User: A tyrosine on a helix of Mu-like prophage FluMu protein gp41 marks the site this antibody Fv is modelled against.

Target: MKTRLKLGVLYNGTLHHDVLVKILTVGGECQAAEVISDLGLSDKETLSTAEQMLVDLAYLAQQVEFDGIPREAVTPAYLLDNLATDDYVLINNEINQLRKKRMGVSEDQETANEA

Starting Fv: VH: QVQLVQSGAEVKKPGSSVKVSCKASGYLSTASAISWVRQAPGQGLEYLGIIYLLNLKANYNEKFKGRVTITADKSTSTAYMELSSLRSEDTAVYYCARSNILLPLYDDLDYVWGQGTMVTVSS VL: DVVMTQSPLSLPVTLGQPASISCRSSQSLEAPFGVILLYWFQQRPGQSPRRLIYKASNRDSGVPDRFSGSGSGTDFTLKISRVEAEDVGVYYCMQSLQGRWTFGQGTKLEIK

Computed backbone of the complex, before any changes:
């Protein structure tokens, strides 16, 4: 599902607004786990709030593609530094909408609350 | 929707152990965690600990450290809580609950609770 | 640990009247991206807790619009605009900062 970011993300001096939002696959979960391991976060018994956000962004990175940005550049650190709160909320809303459509949930009953 | 189904009620003697299971009806994402909470008769909710499905590591309420062990088996979508050295004050309903470690991503996965497992500790 | 304090602990309400429950945390529940790690649960007699409000102000699916949550930082409120007979039960606030849950003491709502 393509959408347009409100504030956009900066990459190599260019501001990018176009994002493709997609469902998290089992393959995406595996890739996120590898990224988390590479960050040294897999073996910790307790994560700080910032470390929990990096874990969350590892999964988010598998659910987005930014037009004009290589997939390997879209890391948890890049997202933490470049994704504005408004756009994070927008992406989450799009992910939840996409999940609802795939599960066959009635738009009339759910759209009144969360659109 | 994912449902959590817990094992049946248990009657135990002081000094023994109990192991409660919590089985999910579907796939448990690595972005999930299973928490354990208990409620003594007429009392409030008390957190025991959590297991993260990402790395299968558990974190415990310090009150229960040394007595509680939380594990999970991804292949069966089942989490377990074992409480040892039981006392009469451990008599409670024990709940499992699924939580989302992904801050705000999945509205539909947060805080589904199991039906509860009554554990009675009596001499 | 984060201490969660609810007020009142007992709340008798006339049917059809509003109800308000306060919850205060010993430290801020704000997380990155404006996320607030505060949750409200309802427990009817003999049942498991049910999520009502997630992330301070969002109603869960199937929760009537007479329920609302508000607050930020350390001070949070659950409101019921018009109490109905089915609302009887115990209400808990909960925080999930760093994945370590703590609960308020519970507020028992009764029809007087």
């Amino acid at each position: 599902m393509k959408t347009r970011l409100k504030l956009g993300v900066l990459y190599n001096g260019t501001l990018h607004h176009d994002v493709l939002v997609k469902i998290l696959t089992v393959g995406g979960e595996c890739q996120a786990a590898e990224v988390i391991s590479d960050l040294g976060l897999s073996d910790k018994e307790t994560l700080s709030t910032a470390e929990q956000m990096l874990v969350d962004l590892a999964y988010l990175a598998q659910q987005v593609e930014f037009d004009g940005i290589p997939r390997e550049a879209v890391t948890p650190a890049y997202l933490l530094d470049n994704l504005a709160t408004d756009d994070y909320v927008l992406i989450n809303n799009e992910i939840n909408q996409l999940r609802k459509k795939r599960m066959g949930v009635s738009e009339d009953q759910e759209t009144a609350n969360e659109a | 929707q994912v449902q959590l189904v817990q094992s049946g009620a248990e009657v135990k003697k002081p000094g023994s152990s109990v192991k409660v299971s919590c089985k999910a009806s579907g796939y448990l994402s690595t972005a999930s965690a299973i928490s354990w909470v208990r409620q003594a008769p007429g009392q409030g909710l008390e957190y025991l600990g959590i297991i993260y499905l990402l790395n299968l590591k558990a974190n415990y309420n310090e009150k229960f450290k040394g007595r509680v062990t939380i594990t999970a088996d991804k292949s069966t979508s089942t989490a377990y809580m074992e409480l040892s050295s039981l006392r009469s004050e451990d008599t409670a309903v024990y709940y499992c609950a699924r939580s989302n470690i992904l801050l705000p991503l999945y509205d539909d996965l947060d805080y589904v609770w199991g039906q509860g497992t009554m554990v009675t500790v009596s001499s | 640990d984060v201490v969660m304090t609810q007020s009142p602990l007992s709340l008798p309400v006339t049917l059809g009247q509003p109800a308000s429950i306060s919850c205060r945390s010993s430290q801020s529940l704000e997380a990155p991206f404006g996320v607030i790690l505060l949750y409200w649960f309802q427990q009817r007699p003999g049942q498991s807790p049910r999520r009502l409000i997630y992330k301070a102000s969002n109603r869960d699916s199937g929760v009537p619009d007479r329920f609302s949550g508000s607050g930020s930082g350390t001070d949070f409120t659950l409101k019921i605009s018009r109490v109905e007979a089915e609302d009887v039960g115990v209400y808990y606030c909960m925080q999930s900062l760093q994945g370590r849950w703590t609960f308020g003491q519970g507020t028992k709502l009764e029809i007087k």

How do they meet?

Reply: That tyrosine, Tyr59, and Glu29 meet the first heavy-chain loop, while the third reaches Asn96 and Arg99. Antibody residues carry HC or LC for heavy or light chain, numbered sequentially along each; unprefixed residues are the target's. All structures and outcomes here are computed predictions that only experiments could confirm.

User: What does HC p.Leu105Gln + LC p.Gln98His do?

Reply: It scores below the starting design, which remains the incumbent, or best so far. HC Leu105 packs against Leu60 and hydrogen-bonds to Asn96 through its backbone; LC Gln98 only grazes the target. Lost hydrophobic packing may matter, but the mutant cannot be placed reliably.

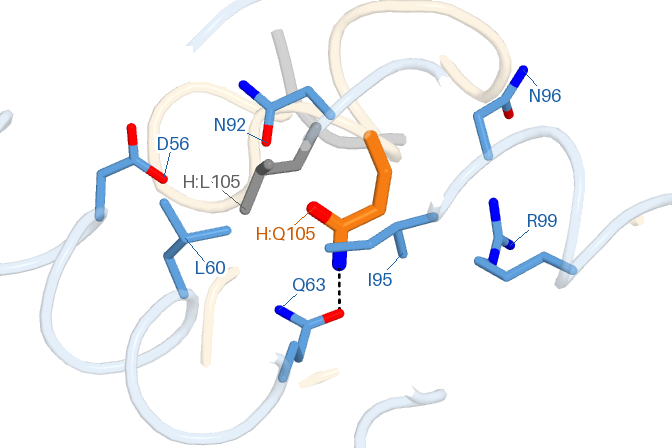
HC p.Leu105Gln near Leu60 and Asn96, with the old side chain gray, the new orange and target residues blue. Here and below, any dashes link polar atoms that lie close in one sampled model; a bond that most other predictions lack is treated as absent in the text.

User: And HC p.Asp107Asn + LC p.Gln98Tyr?

Reply: This pair scores below the incumbent. HC Asp107 rests against Asn96 and bonds to it through the backbone, while LC Gln98 skims Leu47 and Thr49. With no dependable pose, the new contacts are unknown.

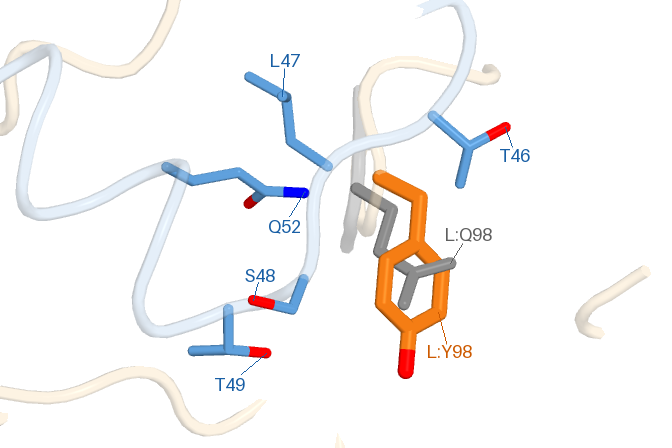
LC p.Gln98Tyr near Leu47, Thr49 and Gln52.

User: What about HC p.Asp107His alone?

Reply: It also scores below, with its placement uncertain. Histidine and asparagine both remove a negative charge near Arg99, a possible but unproven explanation.

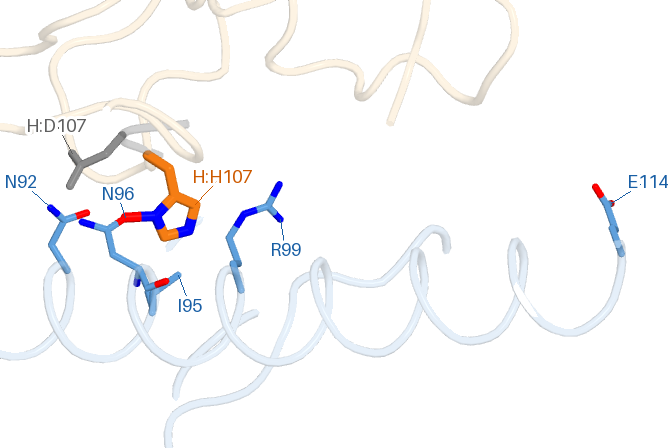
HC p.Asp107His near Asn96 and Arg99.

User: How does HC p.Tyr106Gln fare?

Reply: It scores above the incumbent and replaces it. HC Tyr106 hydrogen-bonds to Gln63 and lies against Ile95 and Arg99; the glutamine keeps Ile95 and bonds to Asn92. The pose shifts, bringing HC Leu103 onto Tyr59 and HC Leu105 onto Val89, though contacts with Ala33 and Ser42 go. A slimmer, neutral amide seems to suit this helix face.

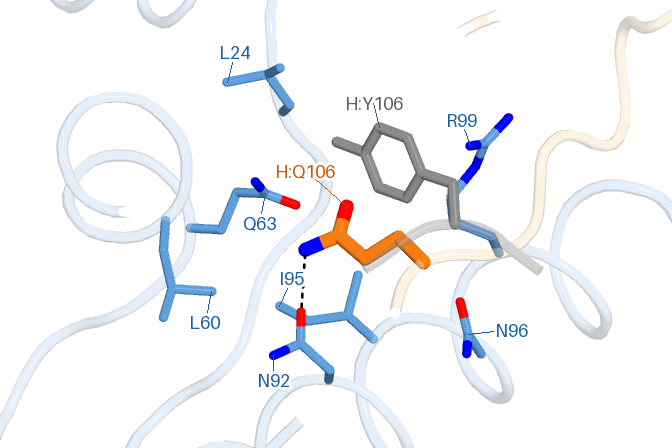
HC p.Tyr106Gln near Gln63, Asn92 and Ile95.

User: And HC p.Leu102Tyr + HC p.Pro104Leu?

Reply: The mutant scores above, so both changes carry forward. In the incumbent, both positions merely brush Asp56. Now HC Tyr102 packs against Val55, the HC Leu104 backbone bonds to Asp56, and the Ala33 and Ser42 contacts return. Replacing proline frees a backbone NH, which plausibly helps, but neither change is isolated.

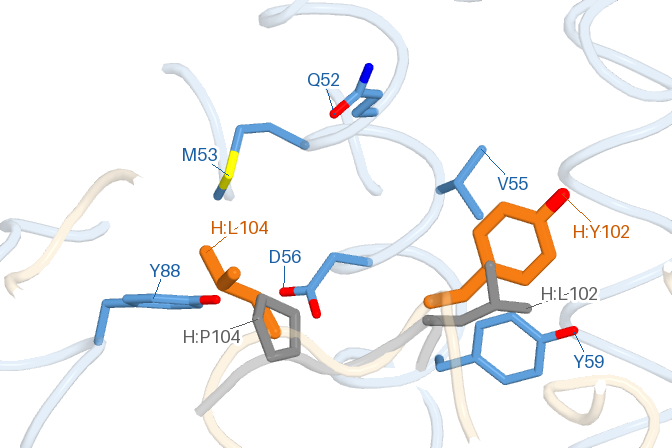
HC p.Leu102Tyr + HC p.Pro104Leu near Val55, Asp56 and Tyr59.

User: What does HC p.Ser29Val + LC p.Phe33Trp do?

Reply: It scores far below the incumbent. HC Ser29 hydrogen-bonds to Glu29, and LC Phe33 nestles among Met53, Thr85 and Tyr88. Valine lacks the hydroxyl and tryptophan may be too bulky, but there is no trustworthy pose to check either idea.

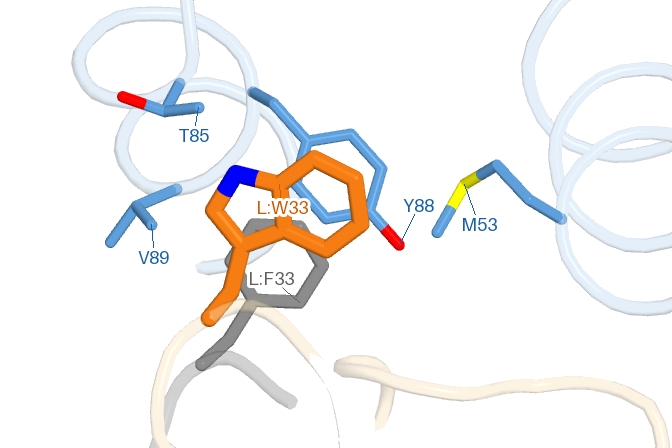
LC p.Phe33Trp near Met53, Thr85 and Tyr88.

User: What about HC p.Asn100Met + LC p.Pro32Leu?

Reply: This mutant scores far above and becomes the incumbent. LC Leu32 reaches Thr49, where proline makes no lasting contact. New backbone bonds also join HC Ala31 to Tyr59 and HC Leu103 to Asp56. Neither HC Asn100 nor HC Met100 touches the target steadily, yet an indirect effect on loop shape is possible, so credit belongs to the pair.

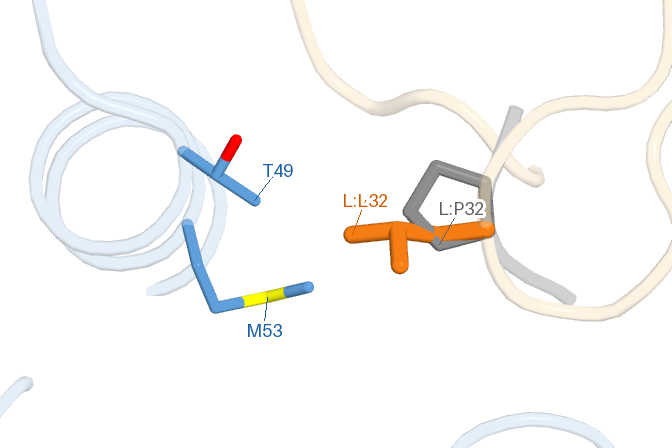
LC p.Pro32Leu near Thr49 and Met53.

User: How does HC p.Lys57Glu + HC p.Leu103Val fare?

Reply: It scores far below. HC Lys57 lies against Asp43, whereas glutamate sits by the like-charged Glu45. HC Leu103 packs against Asp56 and Tyr59, whereas the shorter valine hardly reaches Asp56 and loses the backbone bond to it. Repulsion and poorer packing could both contribute.

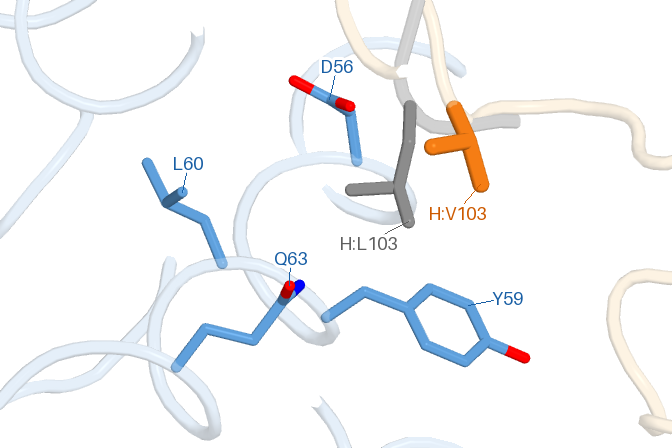
HC p.Leu103Val near Asp56 and Tyr59.

User: And LC p.Leu32Val + LC p.Tyr54Leu?

Reply: That pair scores below the incumbent. LC Val32 loses the Thr49 contact, perhaps for lack of reach, and the framework change removes LC Tyr54's faint touch on Lys100. The HC Leu104 bond to Asp56 also disappears.

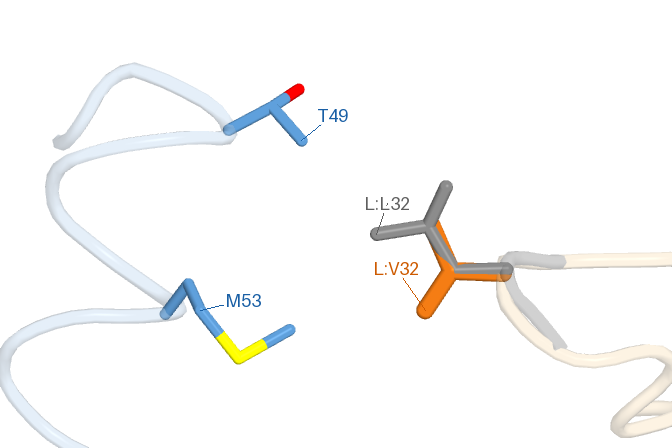
LC p.Leu32Val near Thr49 and Met53.

User: What does HC p.Ser29Asp + HC p.Leu105Gln do?

Reply: The result is a score far below the incumbent's. HC Asp29 touches Glu29 without serine's hydrogen bond, putting acid beside acid. HC Gln105 bonds to Asn92 but gives up leucine's contacts with Tyr88, Val89 and Asn96. The pose shifts, and HC Leu103 loses its packing. Either change could be responsible.

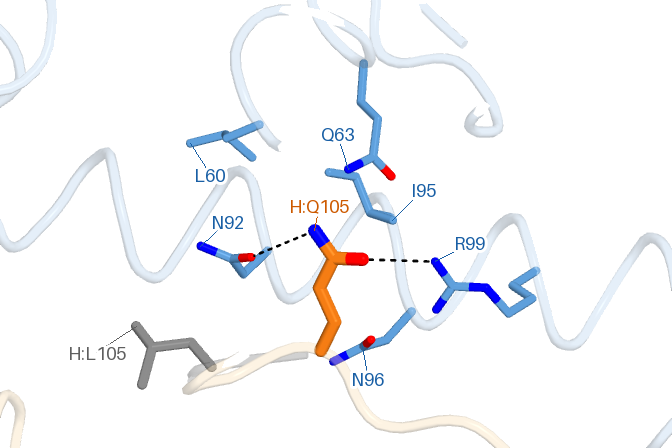
HC p.Leu105Gln near Asn92, Ile95 and Asn96, with the old binder laid onto the new pose.

User: What about HC p.Tyr102Ile?

Reply: This single change scores far below. HC Tyr102 spans Val55 and Tyr59; isoleucine keeps only Tyr59, and the backbone bonds from HC Thr30 and HC Ala31 to Tyr59 vanish. The ring probably helps seat the neighbouring loop as well as covering Val55.

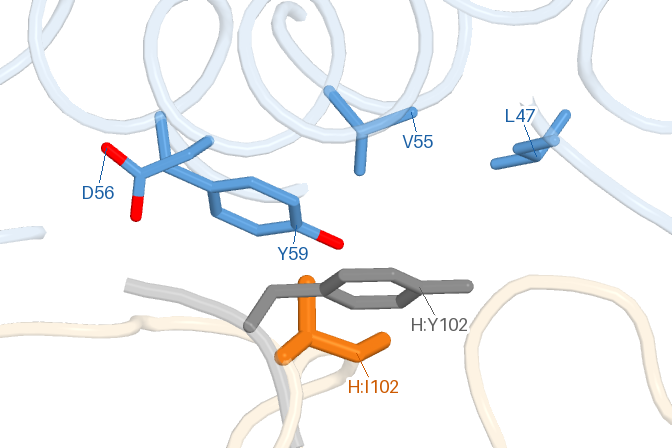
HC p.Tyr102Ile near Val55 and Tyr59.

User: And HC p.Tyr102Lys + HC p.Leu103Thr?

Reply: Together they score far below the incumbent. HC Lys102 leaves Val55 and Tyr59 for Leu24, close to the positive Arg99. HC Thr103 still touches Asp56 and bonds to Asn92, but loses Tyr59. Uncovering Tyr59 and pairing like charges may both be costly.

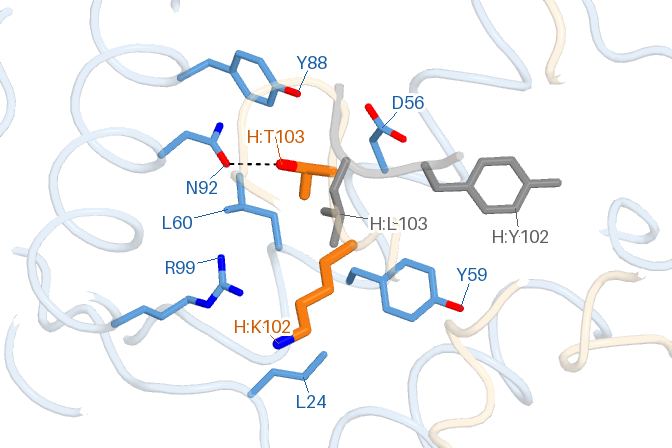
HC p.Tyr102Lys + HC p.Leu103Thr near Leu24, Asp56, Tyr59 and Arg99.

User: How does HC p.Thr30Ile + HC p.Gln106Asp fare?

Reply: It scores far below. HC Thr30 hydrogen-bonds to Glu29 and Tyr59, and HC Gln106 to Asn92. Isoleucine removes a hydroxyl, and aspartate is shorter than glutamine and charged, but the pose is too uncertain to show what matters.

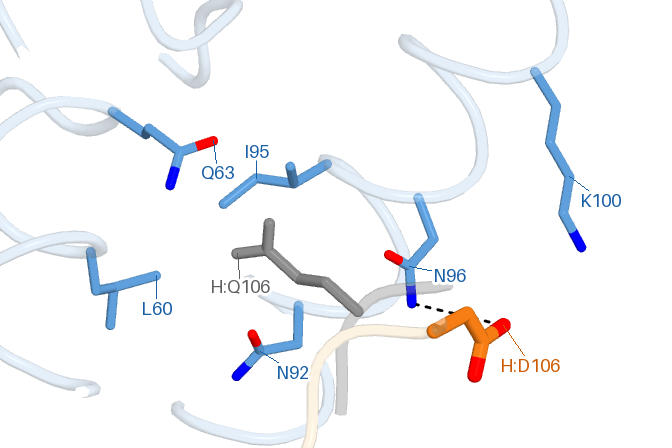
HC p.Gln106Asp near Asn92 and Ile95.

User: What does HC p.Tyr102Pro + HC p.Gln106Tyr do?

Reply: The mutant scores far below the incumbent. HC Pro102 loses Val55 and Tyr59, while HC Tyr106 trades the Asn92 bond for one to Arg99. The pose shifts and the first heavy-chain loop loses its bonds to Tyr59. This resembles the other mutants lacking HC Tyr102, though both changes may contribute.

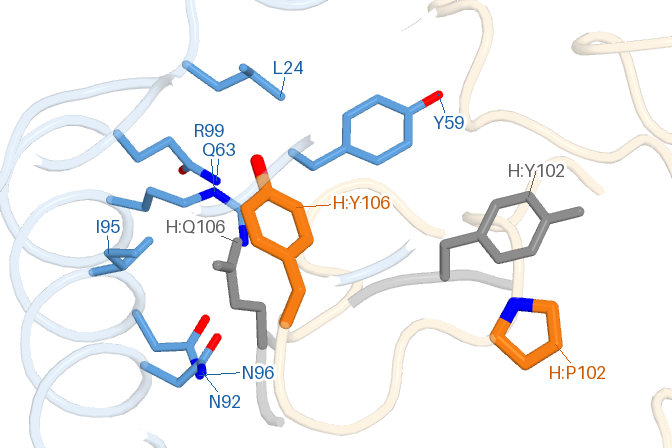
HC p.Tyr102Pro + HC p.Gln106Tyr near Tyr59, Asn92 and Arg99.

User: Which design is best overall?

Reply: The one carrying HC p.Asn100Met + HC p.Leu102Tyr + HC p.Pro104Leu + HC p.Tyr106Gln + LC p.Pro32Leu. It scores far above the start, with a confidently predicted interface.

Its sequence: VH: QVQLVQSGAEVKKPGSSVKVSCKASGYLSTASAISWVRQAPGQGLEYLGIIYLLNLKANYNEKFKGRVTITADKSTSTAYMELSSLRSEDTAVYYCARSMIYLLLQDDLDYVWGQGTMVTVSS VL: DVVMTQSPLSLPVTLGQPASISCRSSQSLEALFGVILLYWFQQRPGQSPRRLIYKASNRDSGVPDRFSGSGSGTDFTLKISRVEAEDVGVYYCMQSLQGRWTFGQGTKLEIK

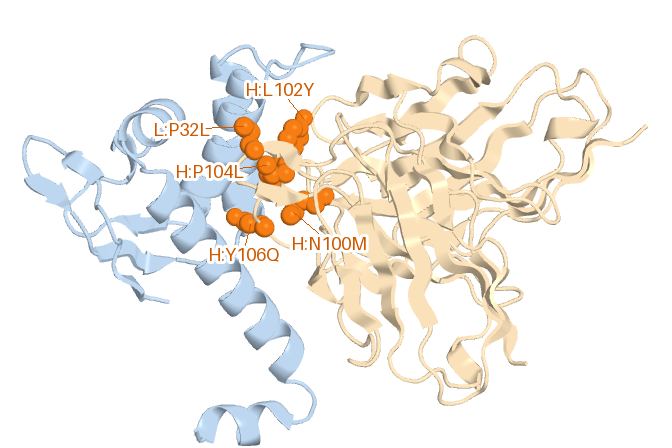
The whole final complex, with the target pale blue, the binder pale orange and side chains that differ from the start as orange spheres.

User: What does this target want from a binder?

Reply: The predictions favor a third heavy-chain loop that combines packing with backbone hydrogen bonds: aromatic HC Tyr102 over Val55 and Tyr59, HC Leu103 and HC Leu104 offering their backbones to Asp56, and hydrophobic HC Leu105 against Tyr88 and Val89. Next come the neutral amide of HC Gln106 at Asn92 and acidic HC Asp107, which forms a salt bridge with Lys100 in the final model.

Around that core, they favor small hydroxyl side chains, HC Ser29 and HC Thr30, for Glu29 and Tyr59, and nonpolar LC Leu32 and LC Phe33 for Thr49, Met53 and Tyr88. They disfavor losing the ring of HC Tyr102 or replacing HC Asp107. More tentatively, since the evidence comes from paired changes, they disfavor shortening the contacting leucines, making them polar, or placing like charges beside Glu29, Glu45 or Arg99.